A 75-residue minibinder against a DUF6957 domain-containing protein

The target is a DUF6957 domain-containing protein from unclassified Alcanivorax, and the sequence shown may be only one domain of it. The binder is a minibinder of 75 residues.

Target sequence: MLPFIPIFDLQHFRSQFDLNGSAEEILFSNYEGKDVETVIAEAQSVSSKPPCIVGAWVIIDLDLDERQAAQLEANGINPTLLYSQFLIDDFRERWPLGSHVFSTPVTKDLGNGLIETGNTLYVLWGKGYRMRMTLDHAARIQDSV

Starting binder sequence: MVRLEARFEDDGTVAVRVYDENGNYQEFRYDPDDPDDVAEFYRKLEELGVDEEYKSALEDLVNALARYARRRRRR

The target region considered here centers on the N-terminal loop from Met1 to Asp9, which is rich in hydrophobic residues. Around it lie Val36 and Val39 on a helix, Ile53, Phe86 and Ile88 on strands, and Trp125 in a loop. Acidic residues, among them Asp35, Glu37, Asp89 and Glu93, fringe this greasy surface. Structures and outcomes alike are computed, not measured: each gain or loss reflects how a structure prediction model scored that variant's interface. For the starting design, the first reference, the model settled on no confident placement, so its contacts cannot be described.

The first round combined L4F, in the binder's first strand, with Y68R, in its second helix. The pair ranked lower than the reference, which stayed in place. Neither the old nor the new side chains had a trustworthy position on the target, so the contacts offer no explanation.

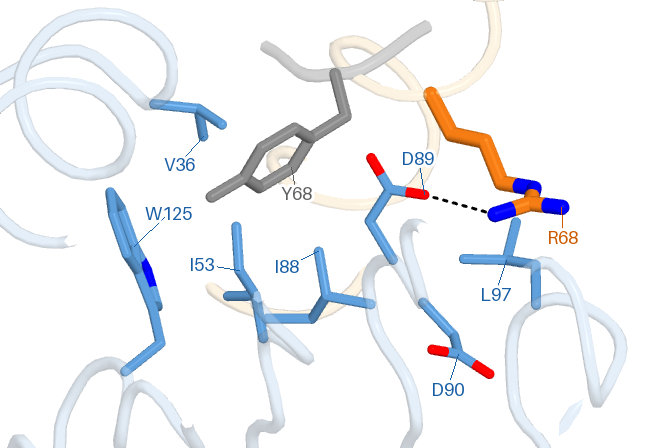
Close-up of Y68R, with the old side chain in gray, the new one in orange, and target residues Val36, Ile53, Ile88, Asp89, Asp90, Leu97 and Trp125 in blue. Here and below, any dashes link polar atoms that lie close in one sampled model; some don't hold up in repeat predictions, and the text doesn't count them.

The second round joined four mutations: L4M and E5R in the first strand, R17T in the second strand and A57F in the second helix. The modelled interface deteriorated, and the reference was kept. Again no reliable placement emerged, so the result cannot be traced to any one of the four.

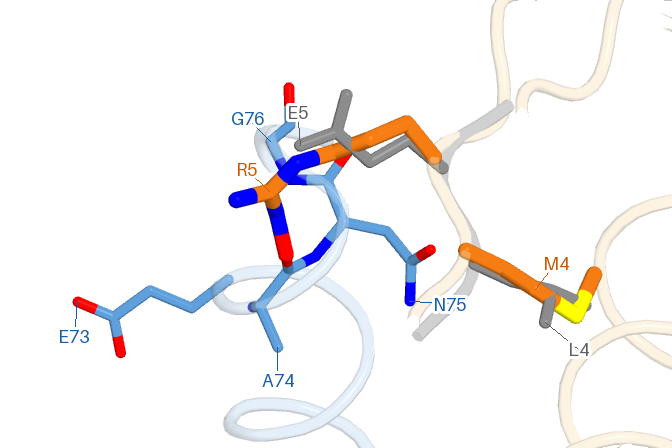
Close-up of E5R and L4M, with the old binder laid onto the new pose and target residues Glu73, Ala74, Asn75 and Gly76 drawn.

The third round made a single change near the start of the second helix, Y54L. It was superior by the score and became the new reference. The model now placed the binder with confidence, and Leu54 packed against the target's Asp9. That one contact, between a hydrophobic side chain and an acidic residue, does not by itself explain the gain.

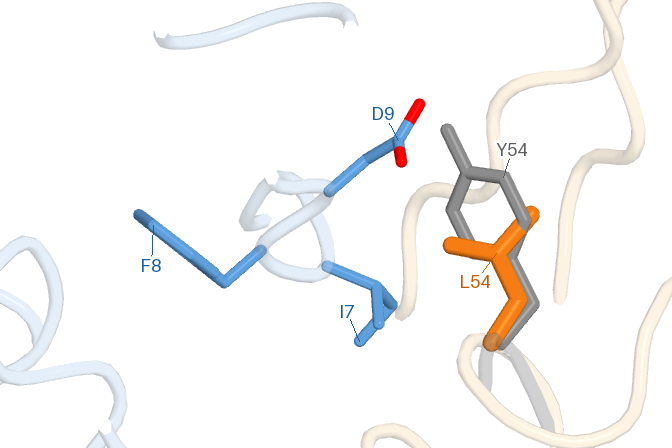
Close-up of Y54L beside target residues Ile7, Phe8 and Asp9.

The fourth round paired A64G with R67F, both in the second helix. The modelled interface improved by a large margin, and the double mutant became the reference. Arg67 had lain against the target's Asp35 and Val36; Phe67 packed on Val36, Val39, Ile53 and Trp125. An aromatic ring probably suits this hydrophobic pocket better than a charged chain does. Position 64 went the other way, from packing on Ile88 to only slight contact with Phe86, Ile88 and Trp125. Elsewhere, the binder's Leu54 and Ala57 gained packing on Ile7, and Asp60 on Gly126. The round does not separate the two mutations.

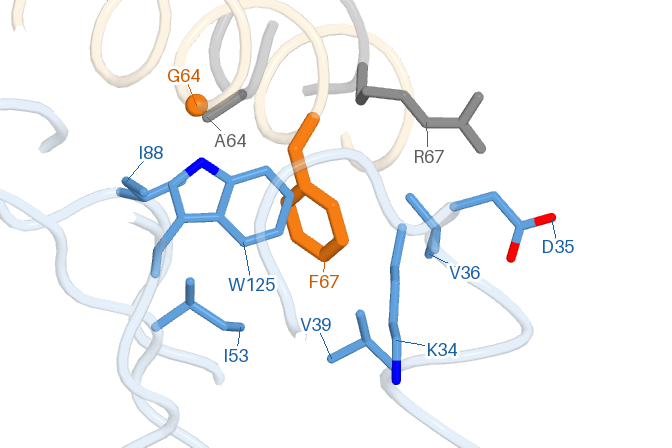
Close-up of R67F and A64G with target residues Lys34, Asp35, Val36, Val39, Ile53, Ile88 and Trp125.

The fifth round tested A6V alone, in the middle of the first strand. It was predicted to destabilize the complex severely, and the reference stood. The backbone hydrogen bond between position 6 and the target's Ile5 survived, and Val6 even added packing on Ile7. But Leu54 and Ala57 lost their contacts with Ile7, and Leu61 lost its contact with Ile5. The likely reason is size: valine's extra bulk may crowd the neighboring helix away from the loop.

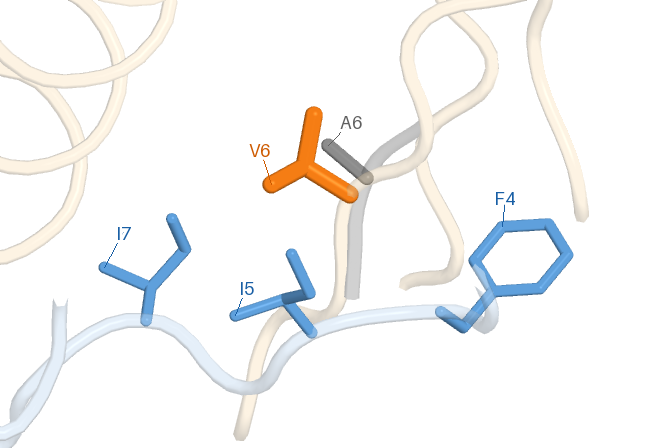
Close-up of A6V with target residues Phe4, Ile5 and Ile7.

The sixth round brought together E5A, in the first strand, and L61T, in the second helix. The pair outperformed the reference in silico and replaced it. Glu5 had packed on the target's Phe4, Ile5 and Pro6, whereas Ala5 kept only Phe4; Thr61 held the same three partners as Leu61, namely Ile5, Ile7 and Phe86. Removing a negative charge from a hydrophobic patch may have outweighed the lost contact, though L61T could share the credit. Asp60 also gained a hydrogen bond from its backbone to Trp125, and Leu65 came to pack on Ile5.

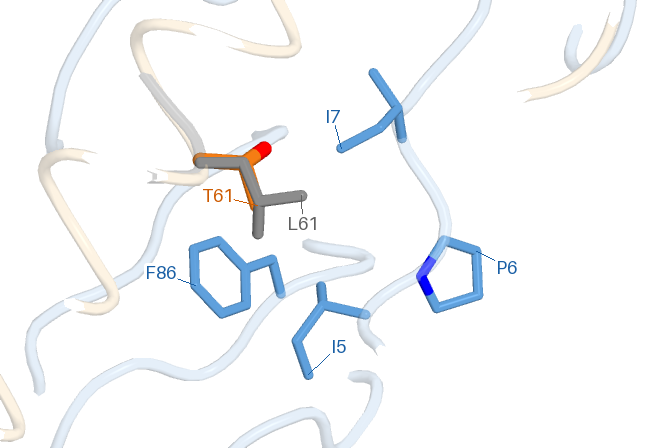
Close-up of L61T with target residues Ile5, Pro6, Ile7 and Phe86.

The seventh round made four substitutions: L4T in the first strand, and A57G, G64Q and Y68R in the second helix. The variant ranked far lower, and the reference was retained. Leu4 had packed on the target's Ile7 and shared a backbone hydrogen bond with it, while Tyr68 had covered Leu2, Ile88, Asp89 and Leu97. With all four changes, none of these positions had a confident placement. Replacing two hydrophobic anchors with polar or charged residues is a plausible cause, but the round cannot say which mutation mattered most.

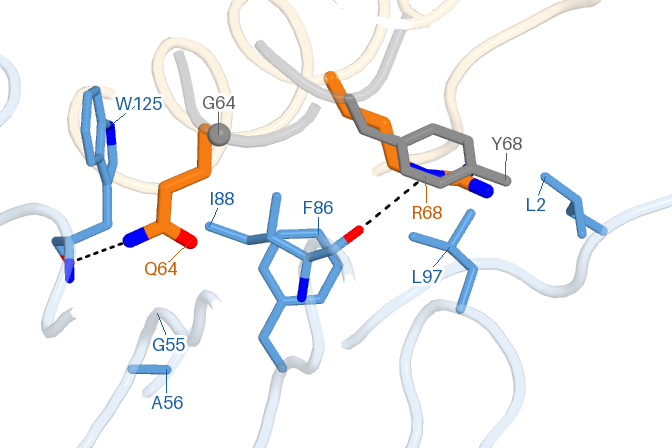
Close-up of Y68R and G64Q with target residues Leu2, Gly55, Ala56, Phe86, Ile88, Leu97 and Trp125.

The eighth round changed one residue of the second helix, A57N. The score was essentially unchanged, and the reference carried on. Ala57 had only grazed the target's Ile7 and Phe8; the side chain of Asn57 formed hydrogen bonds with the backbone of Phe8 and with Lys127. These polar gains may have been offset by the cost of stripping water from the asparagine.

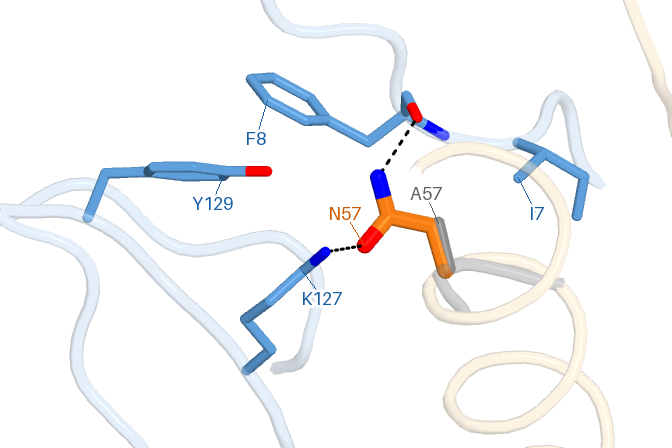
Close-up of A57N with target residues Ile7, Phe8, Lys127 and Tyr129.

The ninth round set A5V, in the first strand, beside G64A, in the second helix. By the score the variant was level with the reference, which was not replaced. Val5 reached the target's Ile5 and Pro6 as well as Phe4, and Ala64 packed more fully on Phe86, Ile88 and Trp125. More hydrophobic contact brought no predicted benefit here, and the contacts do not show why.

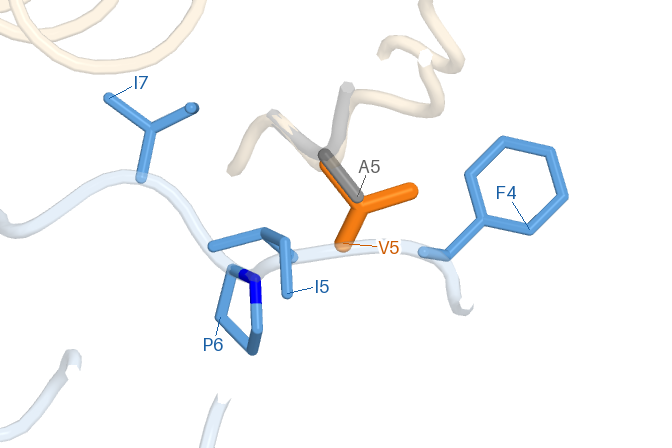
Close-up of A5V with target residues Phe4, Ile5, Pro6 and Ile7.

The tenth round combined E27R, in the third strand, with R75K, at the C-terminal end. The modelled interface neither improved nor deteriorated noticeably, so the reference remained. Glu27's faint touch on the target's Phe4 disappeared, while Lys75 formed a salt bridge with Glu93. A salt bridge at the exposed edge of an interface may add little, since water already serves such charges well.

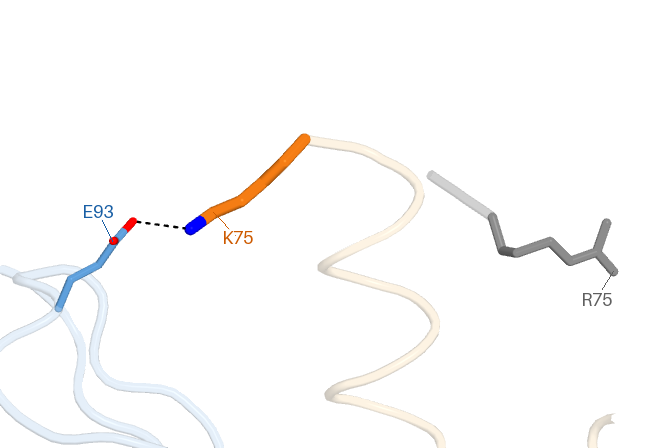
Close-up of R75K, with the old binder laid onto the new pose and target residue Glu93 drawn.

The eleventh round introduced A6S and R7H in the first strand, with L58V and Y68K in the second helix. It underperformed badly in silico, and the reference was kept. Many contacts persisted: Ser6 still shared its backbone hydrogen bond with the target's Ile5, Val58 still packed on Ile7, and His7 still met Leu2 and Phe4, though no longer Pro3. Lys68 gained a salt bridge with Asp89 but lost Leu2. One plausible factor is the loss of the aromatic ring at position 68, although four simultaneous changes prevent a firm assignment.

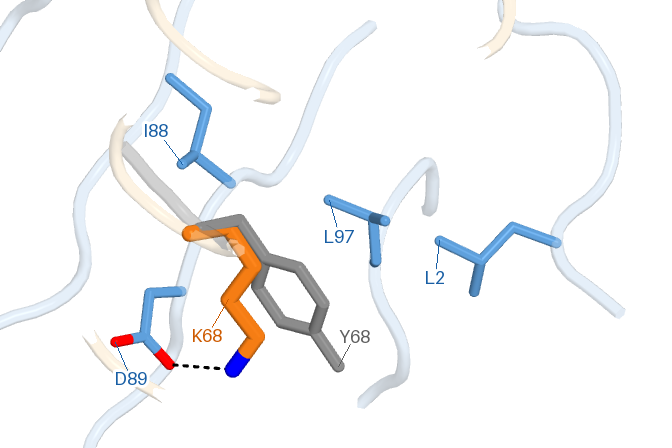
Close-up of Y68K with target residues Leu2, Ile88, Asp89 and Leu97.

The twelfth round put A5E in the first strand and T61I in the second helix. The variant was inferior by the score, and the reference stood. Glu5 again spread over the target's Phe4, Ile5 and Pro6, while Ile61 kept Ile7 and Phe86 but lost Ile5. A charge returned to a hydrophobic patch would fit the decline, yet T61I may have contributed.

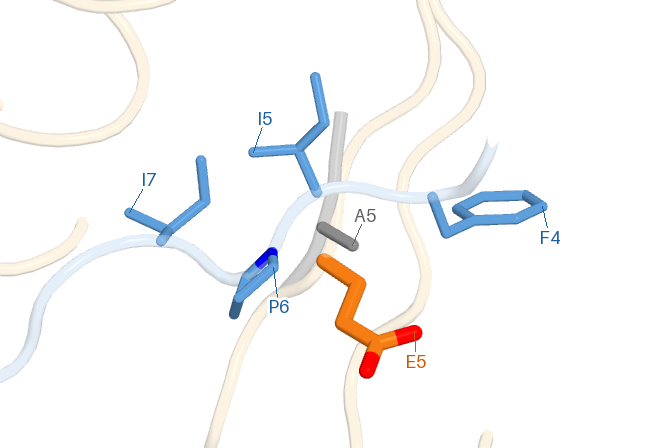
Close-up of A5E with target residues Phe4, Ile5, Pro6 and Ile7.

The thirteenth round gathered M1S at the N-terminus, F8L in the first strand, and A66M and R72Q in the second helix. This combination was predicted to stabilize the complex further and became the reference. Ser1 gave up Met1's packing on the target's Gln11, and Gln72 lost Arg72's salt bridge with Asp89. Leu8, by contrast, packed on Leu2, which Phe8 had only brushed. Met66, like Ala66, had no steady contact with the target. The contacts point both ways, so they leave the gain largely unexplained.

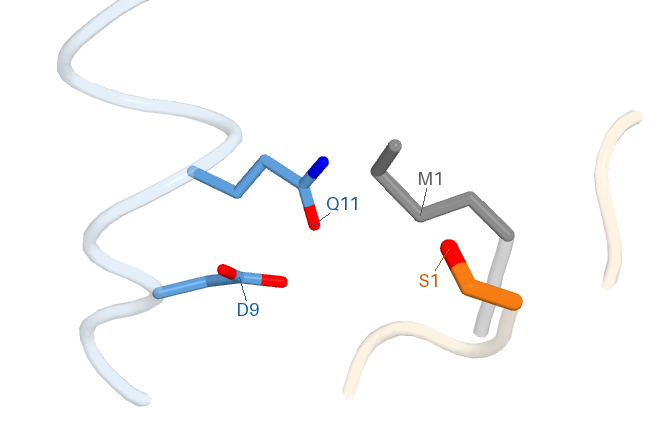
Close-up of M1S with target residues Asp9 and Gln11.

The fourteenth round tried L65V alone, in the second helix. Its rank was about equal to that of the reference, which was retained. Val65 lost contact with the target's Ile5 but still packed on Phe86 and Leu97. The shorter side chain remains hydrophobic, which may be enough at this position.

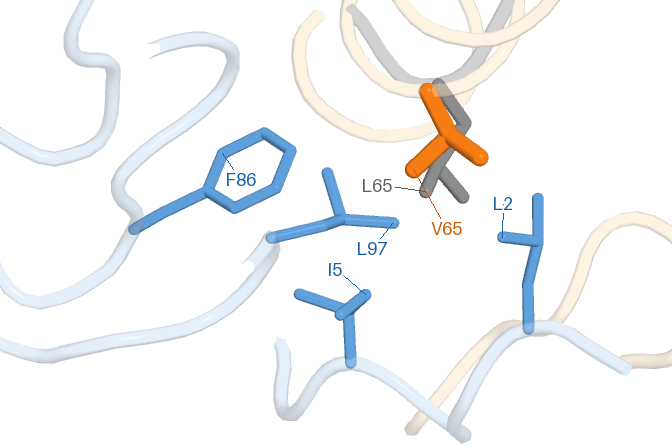
Close-up of L65V with target residues Leu2, Ile5, Phe86 and Leu97.

The fifteenth round matched V2I, near the N-terminus, with A15G, in the second strand. No meaningful change was predicted, and the reference was left as it was. Ile2 grazed the target's Asp9 just as Val2 had, while Gly15 barely met Phe4, where Ala15 had packed. Both changes are small and lie at lightly used contacts, which may be why they mattered little.

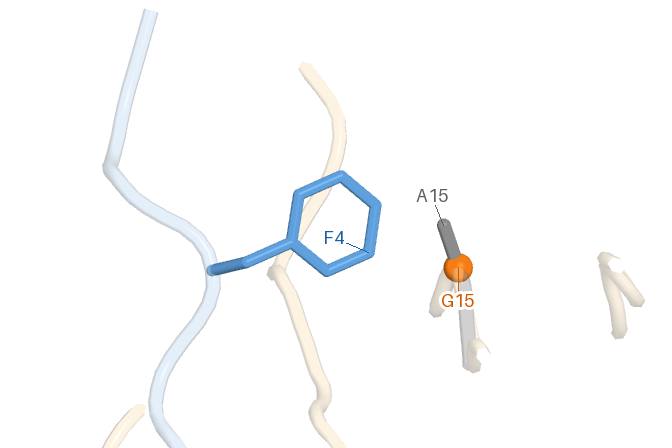
Close-up of A15G with target residue Phe4.

The sixteenth round placed arginine at two positions, A6R in the first strand and L58R in the second helix. The modelled interface deteriorated drastically, and the reference was not replaced. Before the change, Ala6 shared a backbone hydrogen bond with the target's Ile5, and Leu58 packed on Ile7; afterwards neither position had a confident placement. Long, charged side chains probably fit poorly against this hydrophobic loop, but the two mutations were not tested apart.

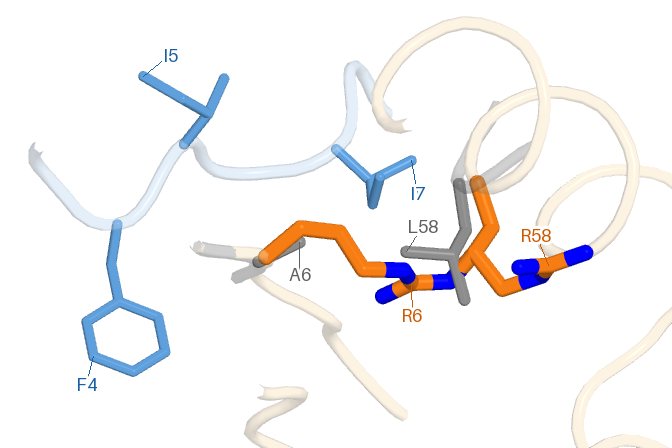
Close-up of A6R and L58R with target residues Phe4, Ile5 and Ile7.

The best design overall is therefore the one from the thirteenth round, which is predicted to be far superior to the starting design and has a confidently modelled interface. Whether it binds in reality is unknown.

Final binder sequence: SVRLAARLEDDGTVAVRVYDENGNYQEFRYDPDDPDDVAEFYRKLEELGVDEELKSALEDTVNGLMFYARRQRRR

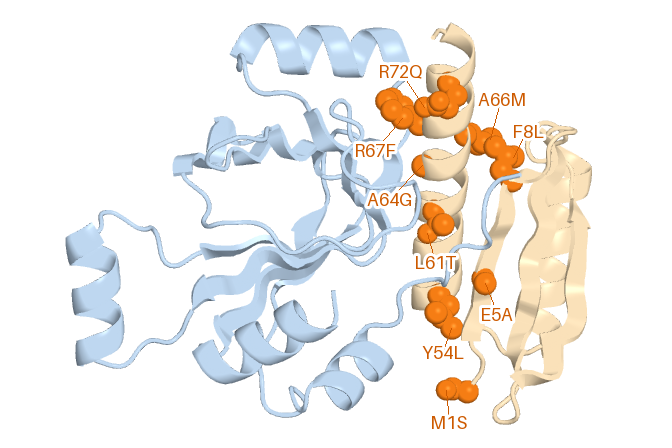
The whole final complex, with the target in pale blue, the binder in pale orange, and the side chains that differ from the start as orange spheres.

What the predictions favor is a binder that lays its first strand along the target's N-terminal loop and covers the adjoining hydrophobic surface with its second helix. In the strand, position 6 should stay small: valine alone was costly, and serine and arginine appeared only in variants that fared far worse. Position 5 seems to want a small or modest uncharged residue, since alanine and valine were accepted while glutamate and arginine came with losses, though always alongside other changes. Leucine is the safest choice at position 4, where it meets Ile7; phenylalanine, methionine and threonine all came in losing combinations.

In the helix, phenylalanine at position 67 fills the pocket formed by Val36, Val39, Ile53 and Trp125, and leucine at position 54 was favored over tyrosine on its own. Tyrosine at position 68 and leucine at position 58 are worth keeping, although their replacements were never tested alone. Position 64 accepts glycine or alanine, position 65 leucine or valine, and position 57 alanine or asparagine.

Charge belongs at the rim. In the final model, Arg71, Arg74 and Arg75 pair with the target's Asp89, Glu37 and Glu93, and the binder's Glu53 pairs with Lys127. Yet Arg72 lost its salt bridge in a round that improved, so not every such pair is essential. The main things to avoid are charges facing the hydrophobic loop and extra bulk where strand and helix meet it, and a higher count of contacts should not be taken as proof of a better interface.